Scientist: The surface our binder covers is a short loop and the helices around it, on an IS3 family transposase from Bacillota, possibly just one domain of that protein.

The target sequence is MLKLLGVSSSGYYSWVKRIPSNQEKRKQQVKAEIIQIYNESHQIYGAPKITSILQSRGHVIAEKTVGNYMREENIKAI

The starting 92-residue minibinder is SNPSSSPAADAAFVAKLQNMIDDLELMAENDKEISPAFVRRSKAILRKYAAIGSLRSGDALIADLRAVPANPAERKVIELMVRNIERLLAQQ

Folding the sequences together gives this model.
């Protein structure tokens, strides 16, 4: 019922997250980079290899975080 | 390293420290082995050196980060941060 009434609209979530954090911006940036690496590998690379690549690019990130983000984005290595 | 502390180098240093603060927060949400106490102390150190704003303080920053009490997973995080700072220092 609640989501059918549009309570999840941007207005409600904007009020709850009145001041969006740099953390949320960073999360979306990291997710986008994971997707790019995944697609460039022709969907072969999994979390360990993607993590290694991100770390080589200067990200301070653990494999568990990468794996969680891959699951959130519904991507899975072959 | 004569003028290794140029305004551009210092700006890149501060930007890197801010990015690492954000990265620590993401890991704390996703990895139970990364404790809140470790994150708080590491962020405080990064903020201290961001406020100094000079890449010349990079070696002191590395020493302070390595002194943080850390479990094995947190130790790996420390070395990732150190590697980033060392890369900036080497570009001078």
């Amino acid at each position: 019922m609640l989501k059918l009434l549009g309570v999840s609209s941007s207005g409600y979530y904007s009020w709850v997250k009145r001041i969006p954090s740099n953390q949320e911006k960073r999360k979306q940036q990291v997710k986008a980079e994971i997707i790019q690496i995944y697609n460039e590998s022709h969907q072969i690379y999994g979390a360990p290899k993607i993590t290694s690549i991100l770390q080589s690019r200067g990200h301070v990130i653990a494999e568990k975080t990468v794996g969680n983000y891959m699951r959130e984005e519904n991507i899975k290595a072959i | 390293s004569n003028p290794s502390s140029s305004p551009a180098a210092d700006a890149a240093f501060v930007a890197k420290l801010q990015n690492m603060i954000d990265d620590l927060e993401l890991m704390a949400e996703n990895d139970k082995e990364i404790s809140p106490a470790f994150v708080r102390r590491s962020k405080a150190i990064l903020r201290k050196y961001a406020a100094i704003g000079s890449l010349r303080s990079g070696d002191a920053l590395i020493a302070d980060l390595r002194a943080v009490p850390a479990n094995p997973a947190e130790r790996k995080v420390i070395e990732l941060m150190v590697r980033n700072i060392e890369r900036l220092l080497a570009q001078q």

How do they meet?

Colleague: The binder's helix 1 runs past target Q23, R26 and K27, across the loop from G58 to A62, and on to T65 and N68. Its helix 4 meets target Q55, G58 and V60. Every structure and binding effect we discuss is computed, with nothing measured. Swaps are always in the binder, and each mutant is built on and compared with the baseline, the best design so far.

Scientist: Binder M27 rests on target V60, I61 and A62. Is M27L something I'd regret ordering?

Colleague: No, predicted binding improves, and it becomes the baseline. Leucine touches the same residues, so contacts alone don't explain the gain. A less flexible hydrophobic side chain may settle more easily against the loop.

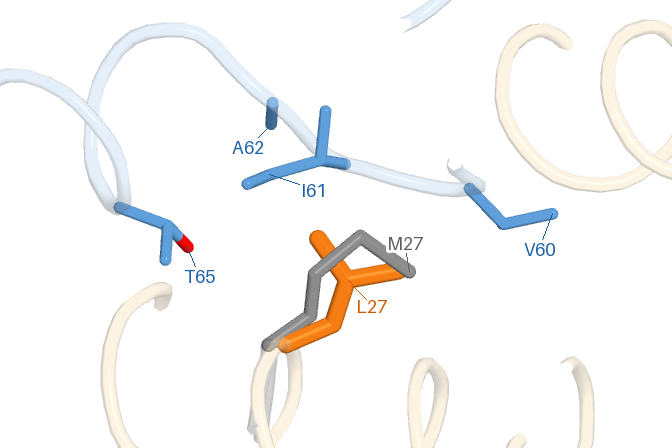
M27L beside target V60, I61, A62 and T65, with the old side chain gray, the new one orange and the target's residues blue. Dashes in these pictures mark polar contacts in a single prediction; some don't hold up in repeat predictions, and the text doesn't count them.

Scientist: In helix 4, L80 lies against target Q55 and V60, N84 hydrogen-bonds to the G58 backbone, and R87 only grazes the target. Is L80S+N84I+R87Y stronger or weaker than the baseline?

Colleague: Far weaker, by prediction, with no reliable bound arrangement. Serine offers little hydrophobic surface and isoleucine's side chain cannot hydrogen-bond, but I can't divide the blame among the swaps.

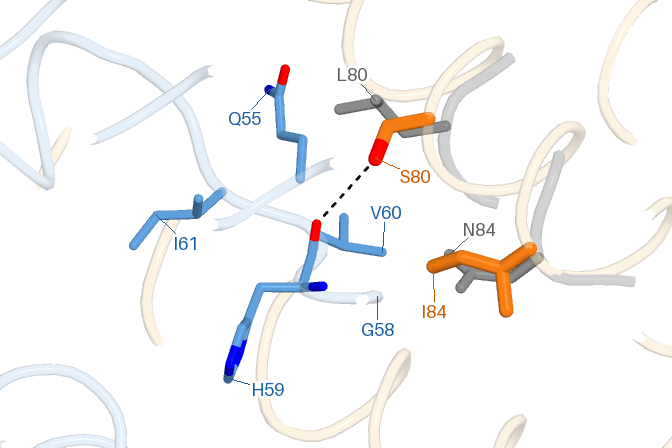
L80S and N84I with target Q55, G58 and V60.

Scientist: Binder S57 sits in a loop, without lasting target contact. How would you categorise S57Q?

Colleague: Affinity-neutral in the prediction, so the baseline stays. Glutamine doesn't engage the target either, which probably explains why it matters so little.

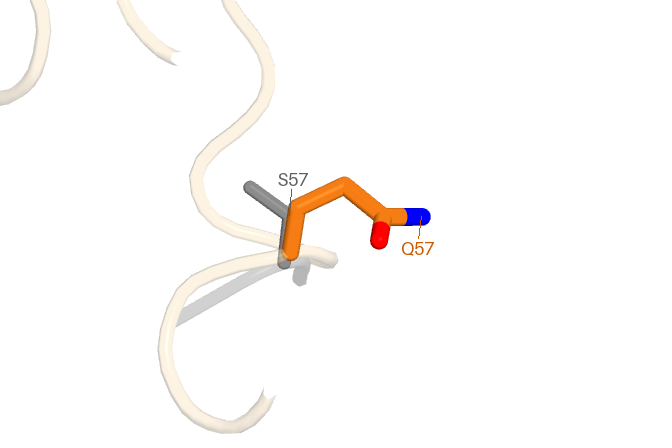
S57Q, with no target residue near enough to draw.

Scientist: N30, on helix 1, touches target T65 and hydrogen-bonds to N68. Does N30L cost us anything?

Colleague: Yes, predicted binding falls. Leucine leans on target Y69 instead, and although binder E25 gains a backbone hydrogen bond with target Q23, that apparently doesn't replace asparagine's fit to this polar spot.

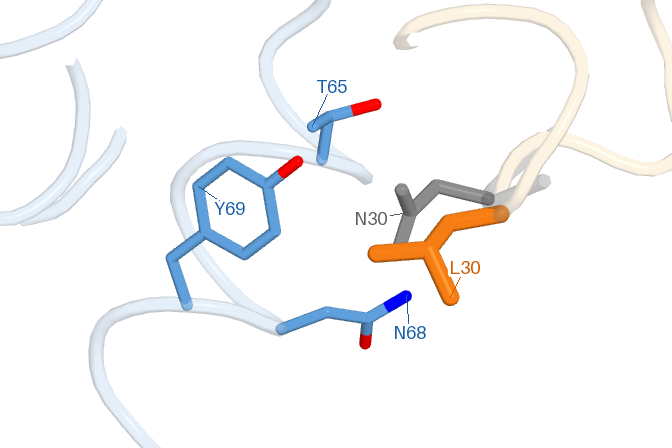
N30L with target T65, N68 and Y69.

Scientist: Binder L26 nestles among target Q23, R26 and K27. Would I regret ordering L26H?

Colleague: Probably; modelled binding gets worse. Histidine hydrogen-bonds to the backbone of target Q23 and still touches K27, but loses R26. Those polar side chains have hydrocarbon stems, which leucine may cover better.

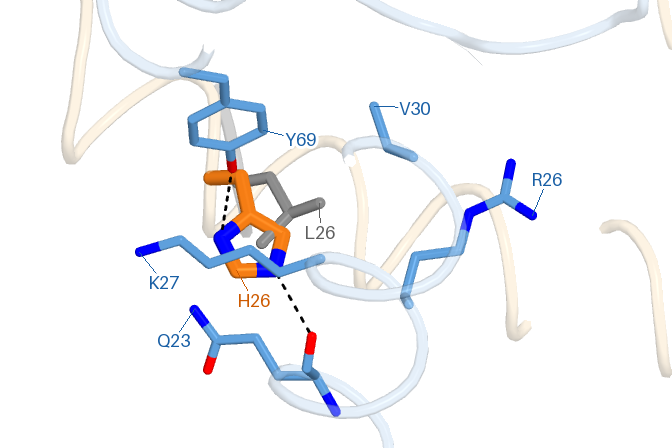
L26H among target Q23, R26 and K27.

Scientist: Binder D23 forms a salt bridge with target R26 and hydrogen-bonds to the V60 backbone. Combine swaps there, at L26 and at the peripheral R87: is D23M+L26D+R87Y stronger or weaker?

Colleague: It's predicted to be much weaker, and no convincing complex emerges. Methionine cannot supply aspartate's charge pairing, while the new aspartate puts a charge where leucine packed. Either could contribute.

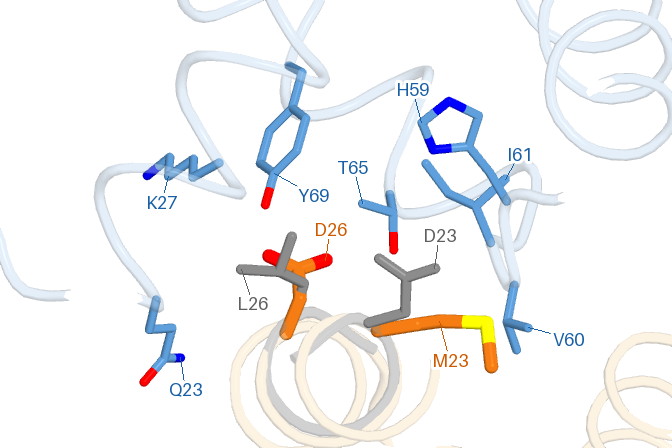
D23M and L26D overlaid on the baseline's pose, near target Q23, K27 and V60.

Scientist: Binder E29 hydrogen-bonds to target Q23, while L80 and N84 meet the loop around target V60 and G58. Which category fits E29M+L80M+N84D?

Colleague: Strongly affinity-reducing, as computed. M80 keeps leucine's partners, but M29 hardly reaches target Q23, and D84 touches G58 without the hydrogen bond. Binder M20 and L27 also slip off target V60. Aspartate lacks asparagine's donor group, which may be part of the trouble.

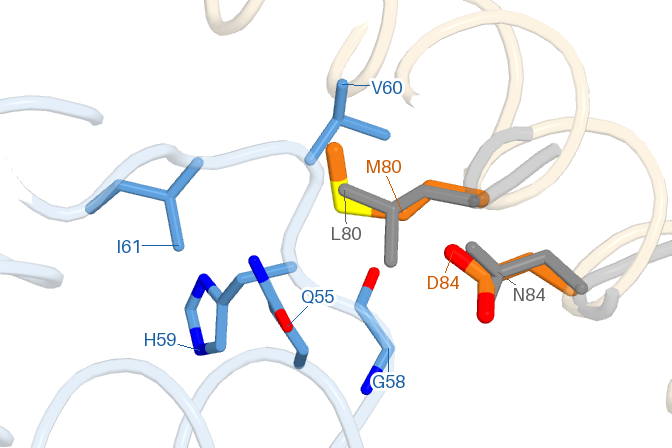
L80M and N84D with target Q55, G58 and V60.

Scientist: Binder N19 touches target R26, L27 covers V60 through A62, and N30 bonds to N68. Is there a cost to N19Q+L27W+N30H?

Colleague: Yes, a predicted loss. Q19 and W27 keep the old partners, and H30 hydrogen-bonds to both target T65 and N68 while reaching Y69. Binder E29 loses its bond to target Q23. The larger rings may strain the fit, but the contacts give no clear explanation.

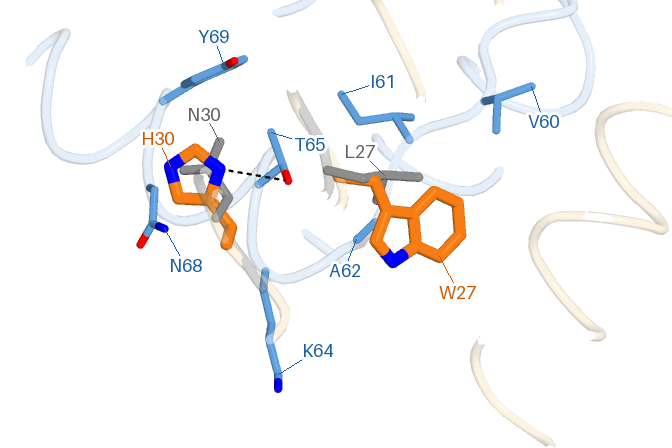
L27W and N30H along target V60, I61, A62, T65 and N68.

Scientist: What about N30A+L80H+R87E? That involves the residue bonded to target N68, the leucine on Q55 and V60, and the arginine at the rim. Would I regret it?

Colleague: Probably; predicted binding is far worse, and the binder's placement becomes uncertain. Alanine removes a hydrogen-bonding group and histidine makes a hydrophobic contact more polar, so both helices may lose their hold together.

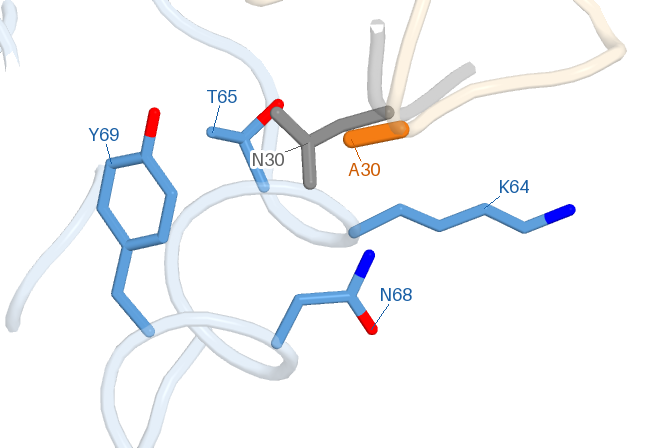
N30A near target T65, N68 and Y69.

Scientist: Binder D23 pairs with target R26, L80 touches V60, and N84 bonds to G58. Is D23S+L80F+N84T the stronger binder or the weaker?

Colleague: The weaker by a wide predicted margin, without a trustworthy pose. Serine and threonine may be too short to preserve the polar links, and phenylalanine may crowd the loop. None of those effects is isolated.

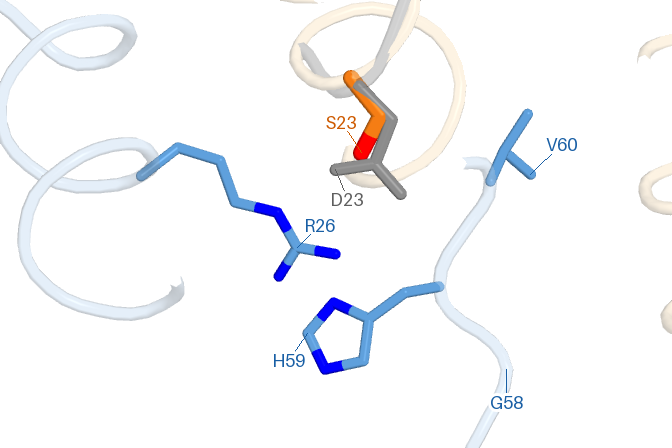
D23S overlaid on the baseline's pose, beside target R26 and V60.

Scientist: N30D keeps nearly the same shape at the position contacting target T65 and N68. How do you classify it?

Colleague: As affinity-reducing in the model. Aspartate still touches target T65, but its hydrogen bond goes to Y69 instead of N68. Similar shape seems insufficient; the neutral amide, which can both donate and accept, probably suits this site better.

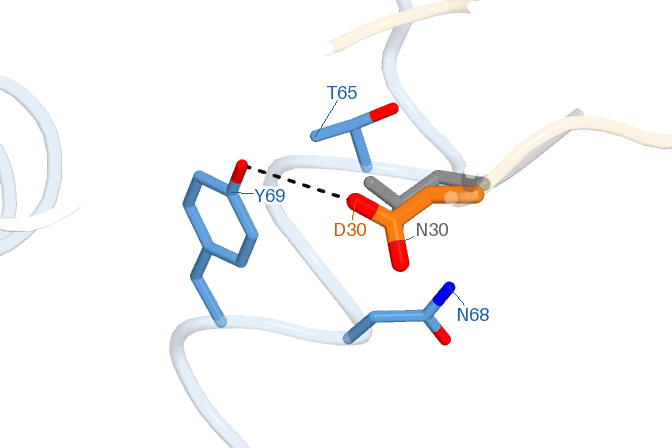
N30D with target T65, N68 and Y69.

Scientist: Binder N19 and D23 both meet target R26, while S42, in helix 2, stays off the target. Does N19R+D23Q+S42A cost binding?

Colleague: Yes, a great deal, according to the prediction. R19 and A42 make no lasting contact. The new glutamine touches target V60 but loses the salt bridge and backbone bond, and binder E25 leaves target Q23. Binder D22 now pairs with target R26, apparently without compensating. Placing an arginine near that arginine may also hurt.

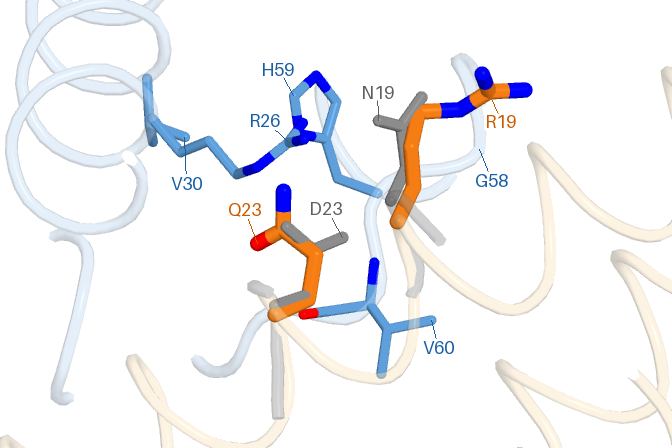
N19R and D23Q near target R26 and V60.

Scientist: Binder L26 lies on target Q23, R26 and K27, N30 bonds to N68, and R87 skims the edge. Is L26Y+N30S+R87K an order I'd regret?

Colleague: Probably; computed binding is much worse. Tyrosine leaves target Q23 and extends to V30, I61 and Y69. Serine hydrogen-bonds to T65 and, through its backbone, N68, while lysine bonds to the target's S56 backbone. Yet binder L27 loses its whole grip on the loop, so the new contacts may come at the expense of better ones.

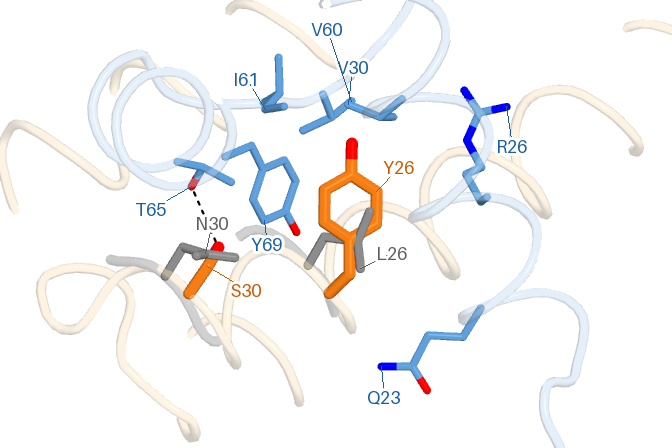
L26Y and N30S with target R26, V30, I61, T65 and Y69.

Scientist: N19Y alone changes a residue leaning on target R26. Stronger or weaker?

Colleague: Neither; it's predicted to bind about equally, and we keep the baseline. Tyrosine leans on the same arginine, suggesting this position has room for a bigger neutral side chain.

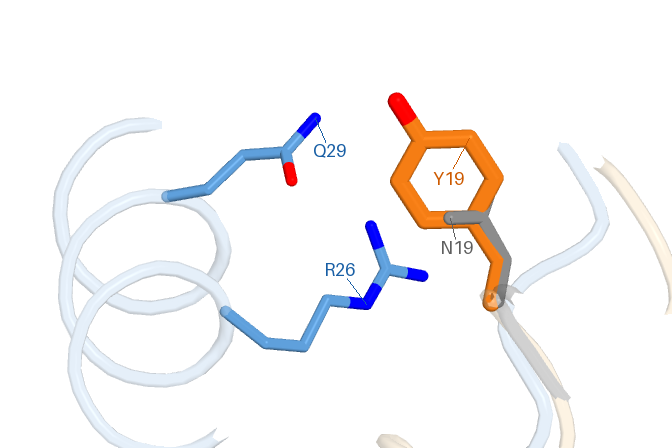
N19Y beside target R26 and Q29.

Scientist: Binder E33, in a loop, and binder A60, in helix 3, make no steady contact, and V77 in helix 4 just brushes target V60. How would you categorise E33L+A60P+V77A?

Colleague: Affinity-enhancing, by prediction, and all three swaps join the baseline. None adds a contact; in fact, binder L27 leaves target V60 and E29 loses its bond to Q23. The interface doesn't explain the gain. The binder's own shape might shift favorably, but no individual swap can take credit.

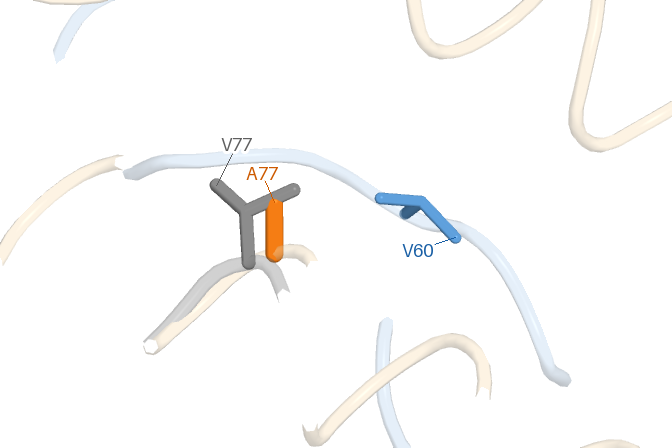
V77A near target V60.

Scientist: On that baseline, L80 still rests against target Q55 and V60. Does L80T cost us anything?

Colleague: Yes, modelled binding drops. Threonine keeps target V60 but loses Q55. Being shorter and more polar, it probably can't span the surface leucine covers.

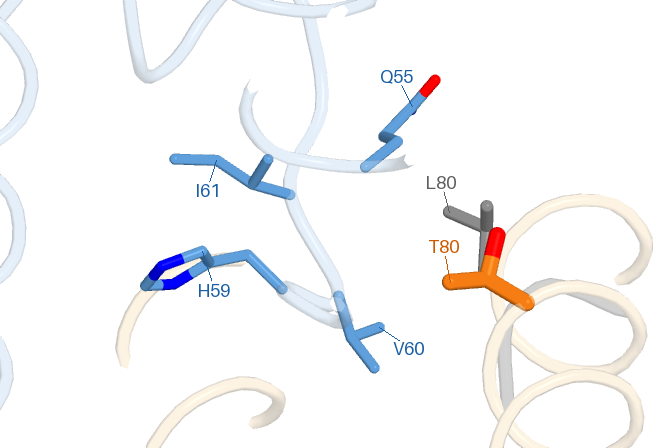
L80T with target Q55 and V60.

Scientist: Binder E25 touches target Q23, the loop residue D31 grazes K64, and L80 spans Q55 and V60. Would I regret E25N+D31Y+L80S?

Colleague: Probably; it's expected to bind far worse. N25 keeps its partner and Y31 settles on target A62 and K64, but S80 loses Q55. That echoes threonine, though the other swaps could contribute to this larger drop.

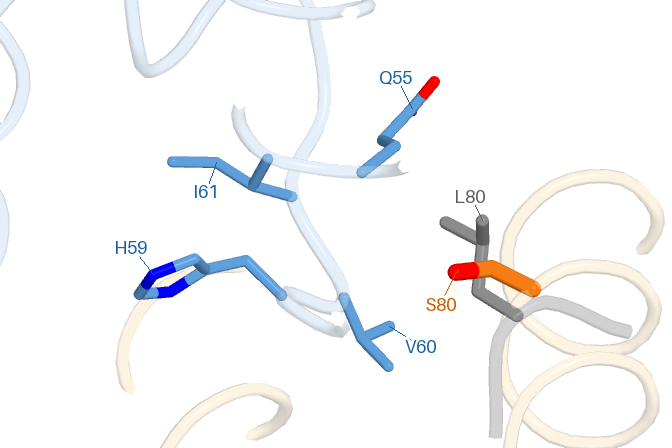
L80S with target Q55 and V60.

Scientist: Binder L26 meets target Q23, R26 and K27, L27 covers I61 and A62, and E29 now only brushes Y69. Is L26Y+L27G+E29D stronger or weaker?

Colleague: Much weaker in the prediction, with no dependable pose to inspect. Glycine removes a hydrophobic side chain and tends to loosen helices, and tyrosine may crowd its surroundings, but these remain guesses.

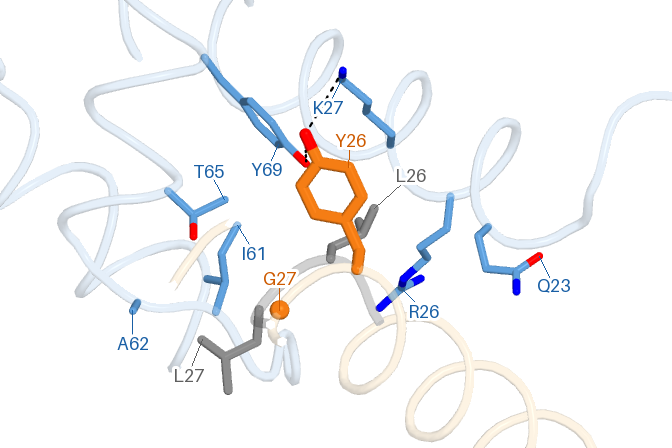
L26Y and L27G near target R26, K27, I61 and A62.

Scientist: On helix 1, K16 skims target R57 and G58, N19 touches R26, and N30 bonds to N68. Which category for K16E+N19S+N30D?

Colleague: Sharply affinity-reducing, as modelled. E16 hardly touches target G58, S19 gains a hydrogen bond to R26, and D30 keeps T65 but loses N68. N30D alone was unfavorable on the earlier baseline, so it likely explains some of this.

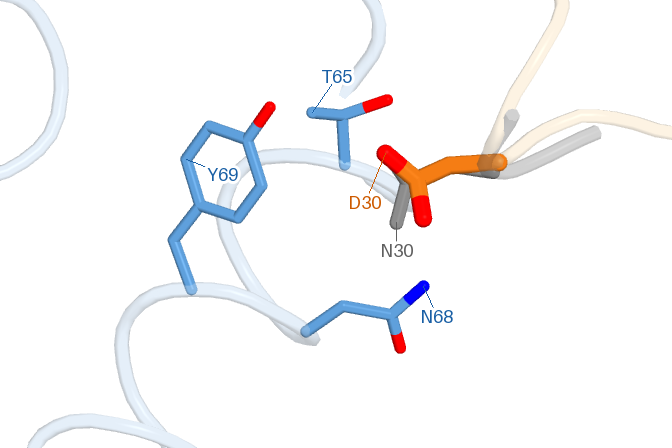
N30D beside target T65, N68 and Y69.

Scientist: Which design comes out best, then?

Colleague: The one carrying M27L+E33L+A60P+V77A. It's predicted to bind far better than the start, with a confidently modelled interface.

Its sequence is SNPSSSPAADAAFVAKLQNMIDDLELLAENDKLISPAFVRRSKAILRKYAAIGSLRSGDPLIADLRAVPANPAERKAIELMVRNIERLLAQQ

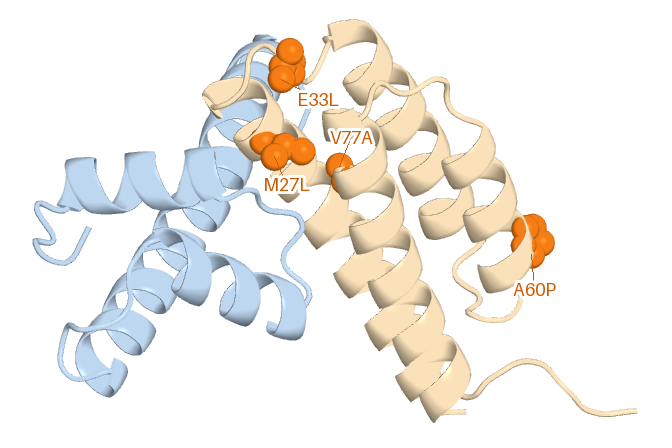
The whole final complex, with the target pale blue, the binder pale orange and side chains that differ from the start as orange spheres.

Scientist: And what does this target want from a binder?

Colleague: The predictions favor moderately sized hydrophobic side chains with well-placed polar ones between them. Binder M20, L80 and M81 gather on target V60, with L80 also reaching Q55. Leucine at binder position 27 covers target I61 and A62, and leucine at 26 lies along target Q23, R26 and K27.

For polar links, they favor binder N30 bonding to target N68, D23 joining target R26 and the V60 backbone, and N84 bonding to the G58 backbone. Single swaps support N30, whereas D23 and N84 change only in combinations, so their importance is less certain. Binder position 19 tolerates tyrosine and 57 tolerates glutamine, and positions outside the interface are worth exploring.

The predictions argue against small polar residues at binder position 80, histidine at 26, and leucine or aspartate at 30. Above all, avoid giving up those established contacts just to collect new ones.